The target is an ACT domain-containing protein from Gammaproteobacteria.

Target sequence: MPRNGGPRLAIVNANVPHMIERISKAISGAGINIMDMLNKSRGDIACTLVDTAASVSAETVAQISDIEGVLGVRVL

Starting binder sequence: SSGEMSAEEFLGALVWMGALTEENAREFDPEDVEAMRRRAEGVLSSRALARFHEDFKREAPELVERYAERARRQ

A model of the two together, with the target as the first chain:
Amino acid sequence: MPRNGGPRLAIVNANVPHMIERISKAISGAGINIMDMLNKSRGDIACTLVDTAASVSAETVAQISDIEGVLGVRVL
Amino acid sequence: SSGEMSAEEFLGALVWMGALTEENAREFDPEDVEAMRRRAEGVLSSRALARFHEDFKREAPELVERYAERARRQ
Repeated sequence: MPRNGGPRLAIVNANVPHMIERISKAISGAGINIMDMLNKSRGDIACTLVDTAASVSAETVAQISDIEGVLGVRVL
Repeated sequence: SSGEMSAEEFLGALVWMGALTEENAREFDPEDVEAMRRRAEGVLSSRALARFHEDFKREAPELVERYAERARRQ
């Protein structure tokens, strides 16, 4: 996914139902627009990149990290 | 640990999956990668992780080698 120069998150998670929905809901619930999203998976692991319109707070990062099945979150 | 996928191999596998670029992978803290790897051991079965590791080694041996060597130097 090409970089647009704005904030980006990398989220690594287990392939369980509703992960993209839950990640998206956490970001939108913080009032931040998602500008682009890419999800790739191999077997039972997925990695999702999210480009956002504004910086994601540490609280929102922690919220995403607490979603069942999320293995880690990194602000890029 | 012995016979298990290392943190560095795990990071290389994330690149292999096709979402992360190597530039993005360089931004990951080694401690964060280790935590993710350990979390995966708690969430996924050992069979699922072994399959993931074996598929990575089979499909992208150059990434396996590059990331394993990088870890030993750093």

Every structure and every change in binding reported here is computed, not measured.

## Variant 1: positions 24 and 42

The binder bearing N to E at position 24 and G to D at position 42 is predicted to engage the target more tightly than the starting design does. In helix 2, N24 hydrogen-bonds to target R8; E24 forms salt bridges with both R3 and R8 and still rests against L76. Binder position 42 has no stable contact before or after. Charge pairing is the likelier cause, though neither edit is tested alone. This variant becomes the current lead.

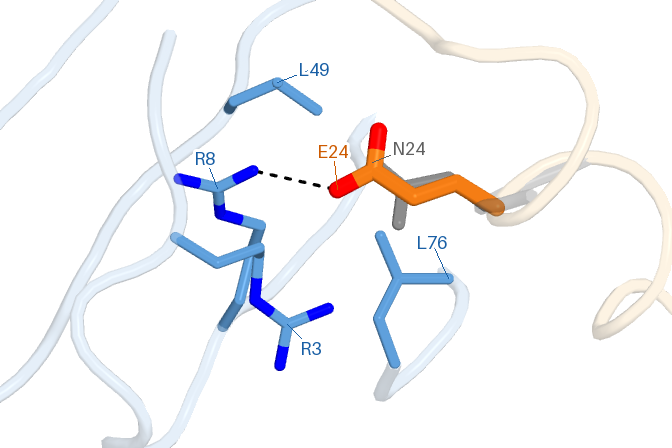
N to E at position 24 near target R3, R8 and L76, with the old side chain gray, the new one orange and target residues blue. The close-ups each come from a single predicted structure, whose polar contacts are dashed; the discussion ignores those that don't recur across predictions.

## Variant 2: position 32

Taken on its own, D to E at position 32 appears to favor predicted binding. Both acids form a salt bridge from helix 3 to target R74, and the extra methylene may let glutamate reach it more comfortably. The edit is kept, although binder F28 loses contact with target A10.

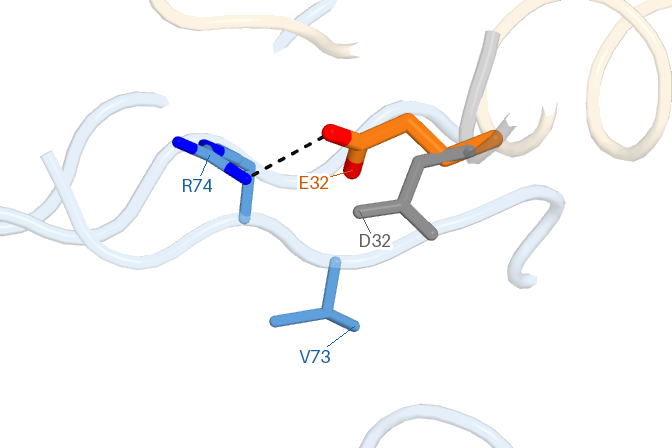
D to E at position 32, beside target V73 and R74.

## Variant 3: position 14

In our computational screen, L to M at position 14 is predicted to leave binding about unchanged. This helix 1 residue keeps its contact with target V12 and adds C47, suggesting that either hydrophobic side chain serves. The current lead retains L14.

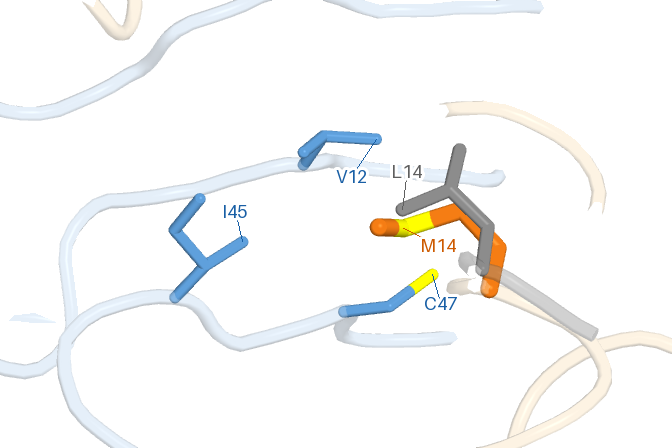
L to M at position 14, with target V12, I45 and C47.

## Variant 4: positions 32 and 59

Were the binder to take on E to D at position 32 and E to L at position 59, the predicted result would be weaker binding. D32 still pairs with target R74 but reverses the favorable edit of variant 2. In helix 4, uncharged L59 gives up the salt bridge to target R42. Both edits may contribute, and neither is kept.

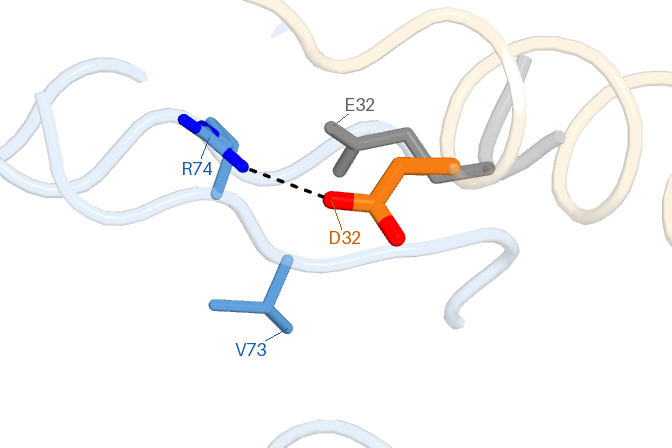
E to D at position 32, beside target V73 and R74.

## Variant 5: positions 18 and 27

The binder bearing G to Q at position 18 and E to I at position 27 is predicted to engage the target far less tightly than the current lead does. Loop position 18 still only grazes target L38 and K40, and I27 preserves the backbone hydrogen bond to R74 and the contact with L76. Binder F10 loses target I45, but the contacts hardly explain so large a drop. The pair is discarded.

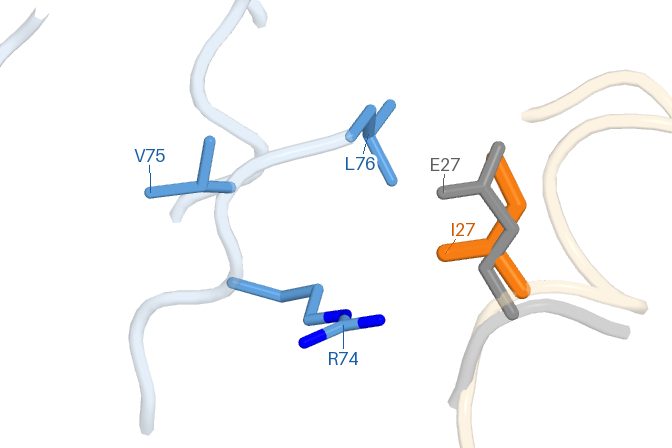
E to I at position 27, with target R74, V75 and L76.

## Variant 6: positions 29 and 63

Taken together, D to E at position 29 and L to E at position 63 appear to favor predicted binding. Neither original residue has a stable target contact in the current lead. E29, in a loop, now brushes target R74, while E63 in helix 5 remains unengaged. Elsewhere, binder L44 gains target A14, and binder M17 trades R42 for K40. These small shifts give no clear explanation. Both edits are carried forward.

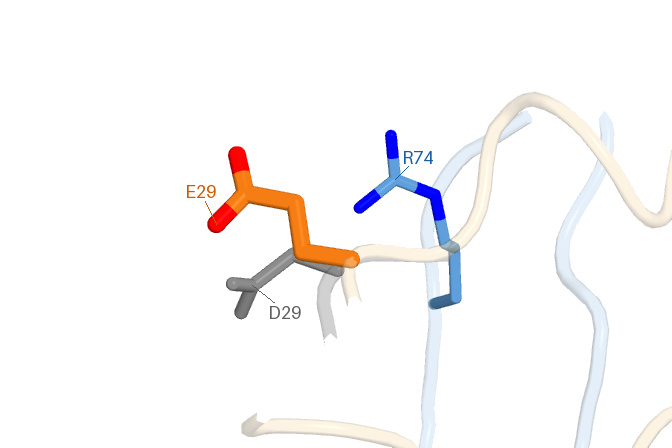
D to E at position 29, near target R74.

## Variant 7: positions 14 and 52

In our screen, L to D at position 14 with F to M at position 52 is predicted to weaken binding greatly. The complex cannot be placed reliably, so new contacts are unknown. In the current lead, L14 covers target V12, and F52 in helix 4 lies against target R42 and I45. Burying a charge beside valine and removing the ring could each be costly. Neither edit is kept.

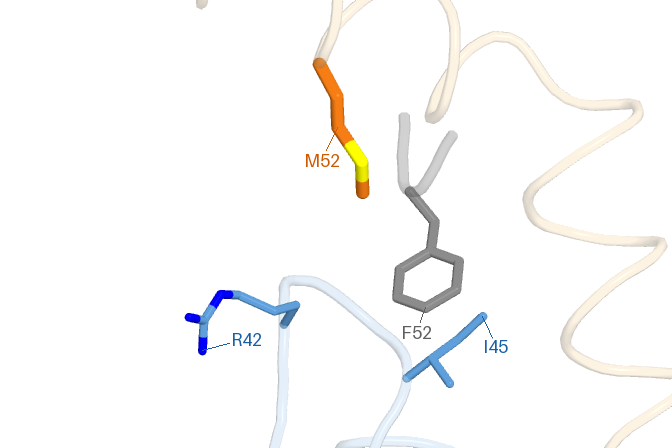
F to M at position 52 near target R42 and I45, with the variant laid onto the earlier design's pose.

## Variant 8: positions 36 and 49

Were the binder to take on M to F at position 36 and L to K at position 49, predicted binding would fall sharply. No dependable binding arrangement emerges. In the current lead, M36 in helix 3 sits against target V12 and G72, while binder L49 only skims target I45. Added bulk or added charge could be responsible, and both edits are dropped.

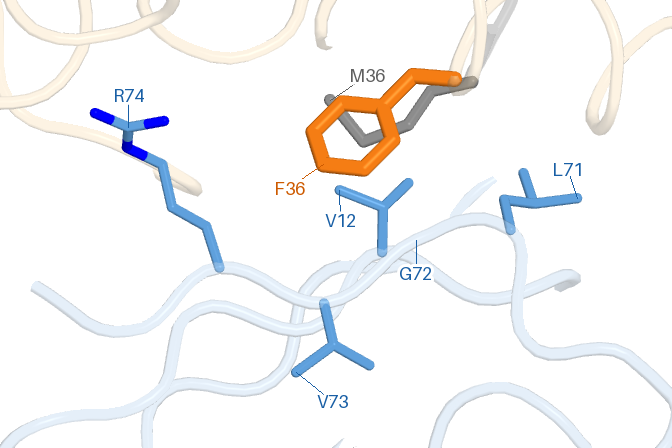
M to F at position 36, among target V12, L71, G72, V73 and R74.

## Variant 9: positions 27 and 32

The binder bearing E to G at position 27 and E to M at position 32 is predicted to engage the target less tightly than the current lead does. G27 keeps the backbone hydrogen bond to target R74 but has no side chain to reach L76. M32 still touches R74 but cannot form the salt bridge. Either loss could matter, so both glutamates stay.

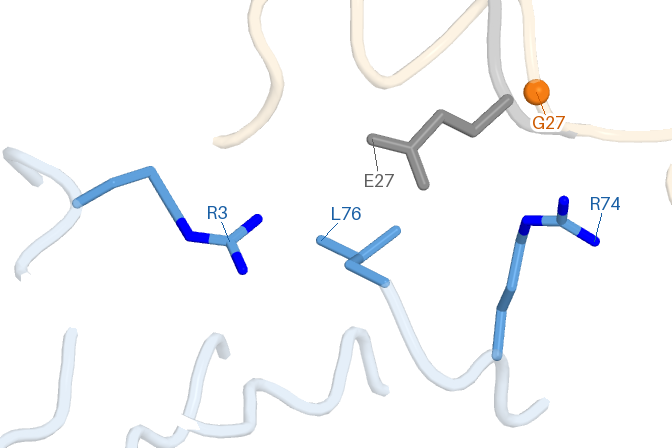
E to G at position 27, with target R3, R74 and L76.

## Variant 10: positions 36 and 39

Taken together, M to S at position 36 and R to F at position 39 appear to disfavor predicted binding strongly. The modelled placement is too uncertain to interpret. Serine is probably too short to cover target V12, and phenylalanine cannot reproduce the hydrogen bond from binder R39 to the backbone of target V70. The current lead stands.

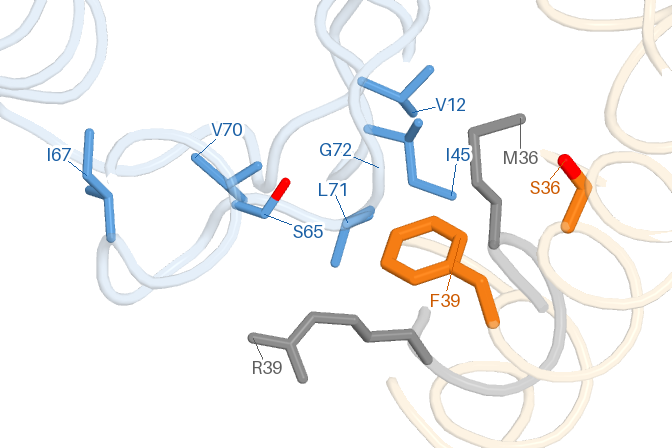
M to S at position 36 and R to F at position 39 near target V12, V70, L71 and G72, with the variant laid onto the earlier design's pose.

## Variant 11: position 36

In our screen, M to F at position 36 alone is predicted to weaken binding greatly. The ring keeps target V12 and G72 and adds V73, but binder L14, L20 and L44 lose target V12, C47 and A14, respectively. A rigid ring may prop apart surfaces that flexible methionine lets close. This edit could suffice to explain variant 8, and M36 stays.

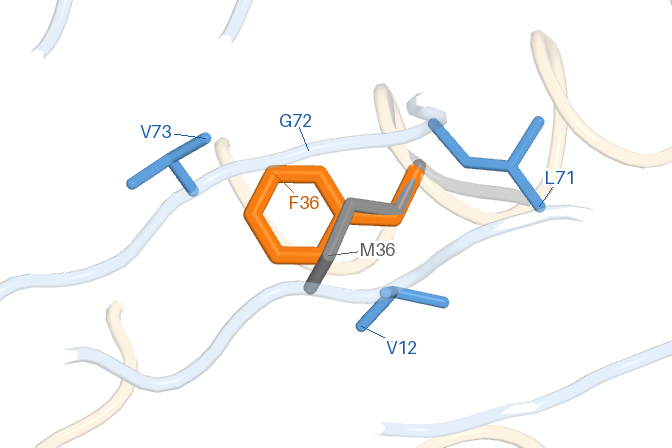
M to F at position 36, with target V12, L71, G72 and V73.

## Variant 12: positions 44 and 52

Were the binder to take on L to A at position 44 and F to N at position 52, a large loss of predicted binding would follow. No trustworthy complex is obtained. Binder L44 in helix 3 normally contacts target A14, D44 and I45, and F52 also covers I45. Shrinking both plausibly strips that hydrophobic patch of its partners. Neither edit is adopted.

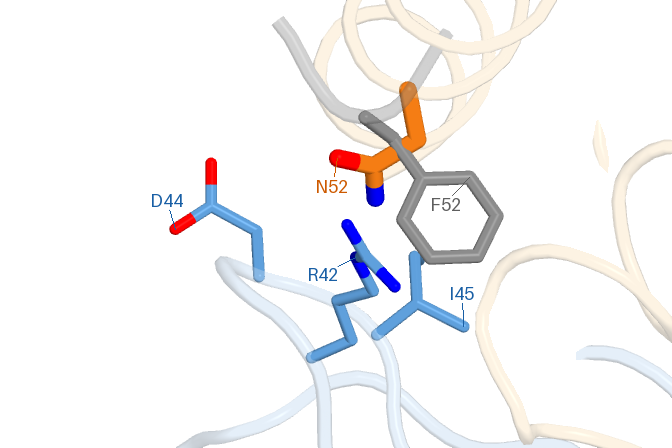
F to N at position 52, near target R42, D44 and I45.

## Variant 13: positions 19 and 52

The binder bearing A to V at position 19 and F to K at position 52 is predicted to engage the target less tightly than the current lead does. The binder shifts position. Loop residue A19 touches target K40 and C47; V19 makes a backbone hydrogen bond to K40 and contacts R42, I45, A46 and C47. K52 keeps I45 and exchanges R42 for a salt bridge to target D44. These gains apparently fail to offset binder F10 and L14 leaving target V12. The pair is dropped.

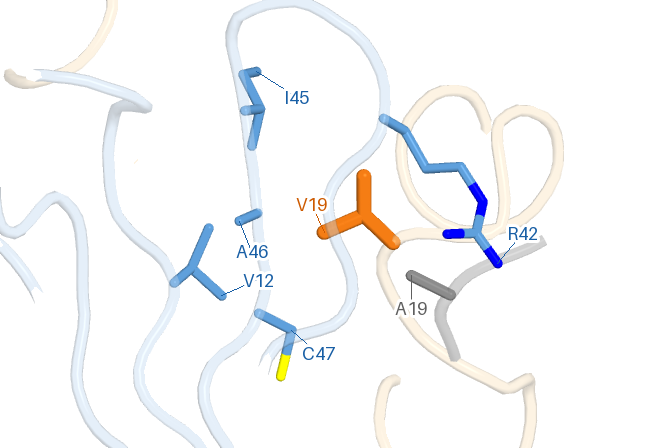
A to V at position 19 near target R42, I45, A46 and C47, with the old binder laid onto the new pose.

## Variant 14: positions 52 and 59

Taken together, F to V at position 52 and E to R at position 59 appear to disfavor predicted binding strongly. Neither new residue holds a stable contact. Valine is probably too short to reach target R42 and I45, and R59 replaces the salt bridge to R42 with a like charge. Binder W16 also loses R42. The current lead is unchanged.

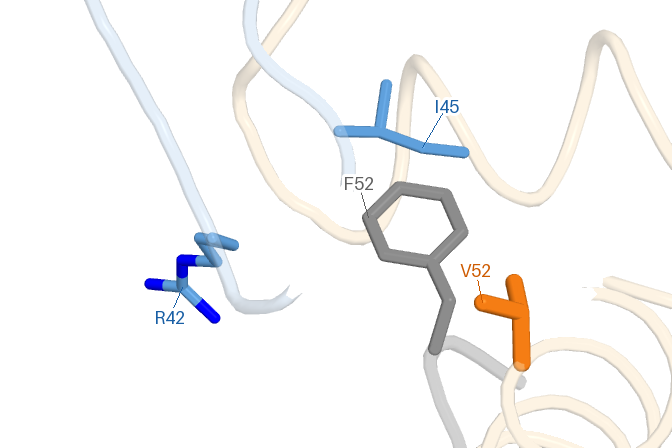
F to V at position 52, with target R42 and I45.

## Variant 15: position 19

In our screen, A to I at position 19 is predicted to weaken binding. Isoleucine extends beyond target K40 and C47 to L38, N39, T48 and L49, but binder L20 loses C47 and F10 loses V12. The larger side chain seems to displace its neighbors from the target's strands. A19 is retained.

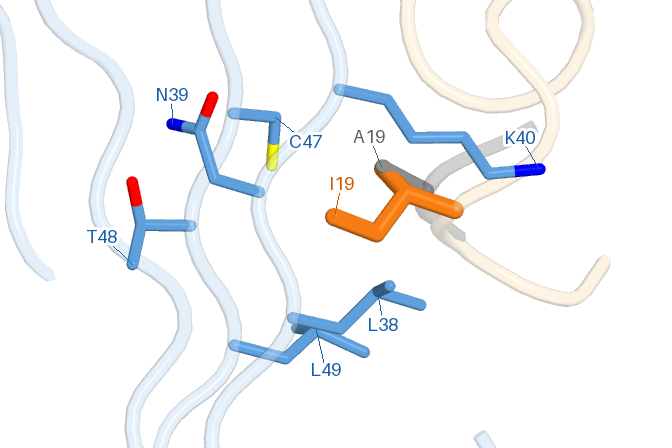
A to I at position 19, against target L38, K40, C47 and L49.

## Variant 16: positions 27 and 39

Were the binder to take on E to H at position 27 and R to H at position 39, the predicted result would be weaker binding. H27 preserves the contacts with target R74 and L76 but removes a negative charge near that arginine. H39 still touches target L71, its hydrogen bond moving from the backbone of V70 to that of L71. These modest differences leave the cause uncertain, and neither edit is kept.

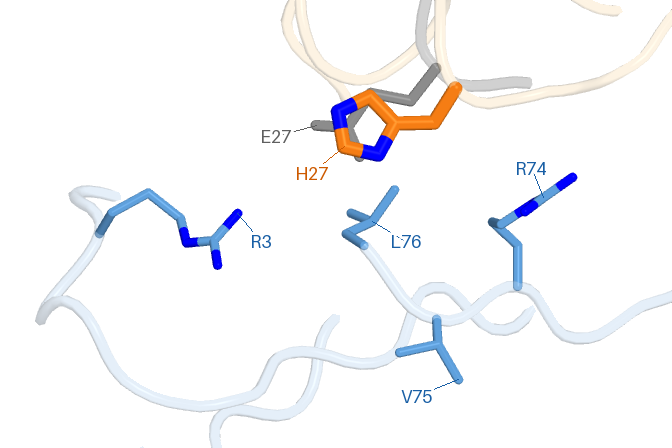
E to H at position 27, with target R3, R74 and L76.

## Variant 17: position 20

The binder bearing L to F at position 20 is predicted to engage the target far less tightly than the current lead does. This loop residue leaves target C47 for A10, V12, R74 and L76, while binder F10 loses V12, and M17 and A19 lose K40. The ring may be too bulky to fit without disturbing the surrounding packing. L20 stays.

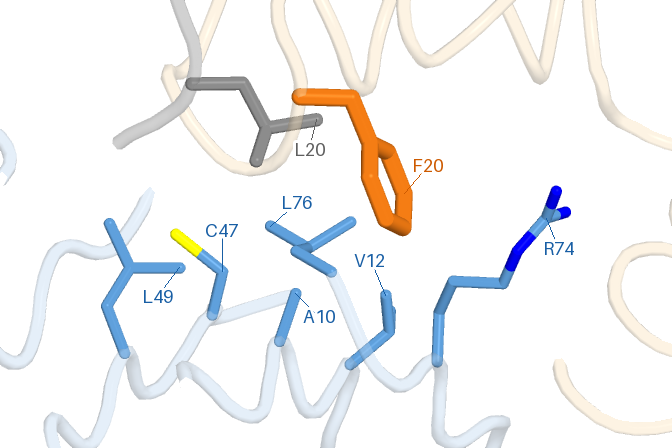
L to F at position 20, among target A10, V12, C47, R74 and L76.

## Variant 18: position 19

Taken on its own, A to V at position 19 appears to disfavor predicted binding. Valine adds target L49 to K40 and C47, but binder L20 loses C47 and E59 loses its salt bridge to target R42. As with isoleucine, a branched side chain seems to crowd this site. The edit is not kept.

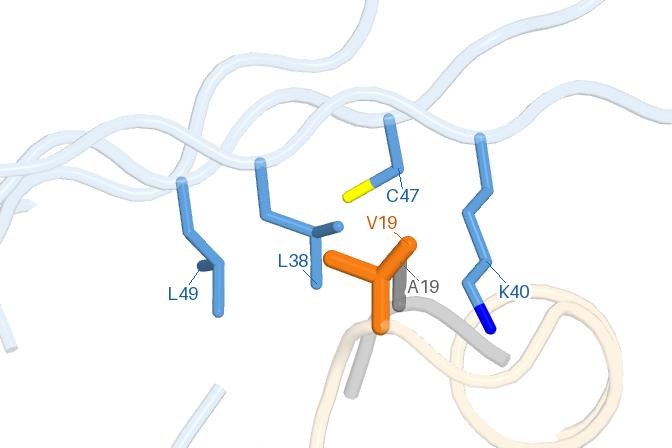
A to V at position 19, with target L38, K40, C47 and L49.

## What the predictions favor

The best design overall is variant 6, with a confidently modelled interface and far stronger predicted binding than the start. It carries E at positions 24, 29, 32 and 63 and D at position 42.

Final binder sequence: SSGEMSAEEFLGALVWMGALTEEEAREFEPEEVEAMRRRAEDVLSSRALARFHEDFKREAPEEVERYAERARRQ

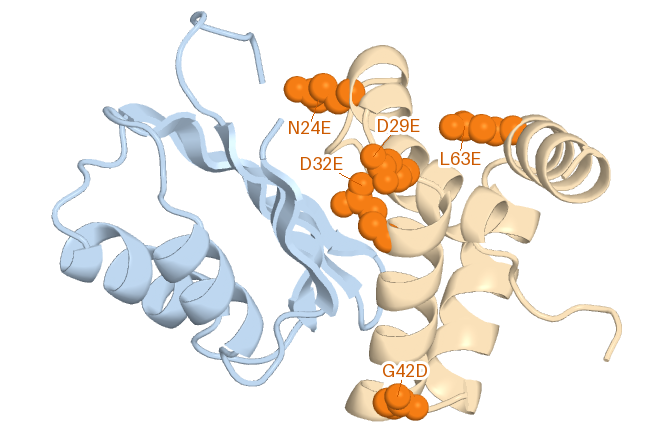
The whole final complex, with the target pale blue, the binder pale orange and side chains that differ from the start as orange spheres.

The predictions favor a close-fitting hydrophobic center. Binder F10, L14 and M36 cover target V12; M17, A19 and L20 meet C47; and M17, L44 and F52 surround I45. Position 14 accepts leucine or methionine, while the preferred residues are small alanine at 19, leucine at 20 and flexible methionine at 36. Every variant replacing F52 fares worse, though each includes a second edit.

Around this center, the predictions favor acids facing the target's arginines: E24 at R3 and R8, E32 (rather than aspartate) at R74, and E59 at R42. Binder E27 holds target R74 and L76, binder R39 hydrogen-bonds to the backbone of target V70, and binder R51 pairs with target D44; their individual contributions are untested.

The predictions argue against removing the salt bridges, making the center smaller or more polar, and adding bulk at positions 19, 20 or 36, where new contacts come at the expense of the neighbors' fit.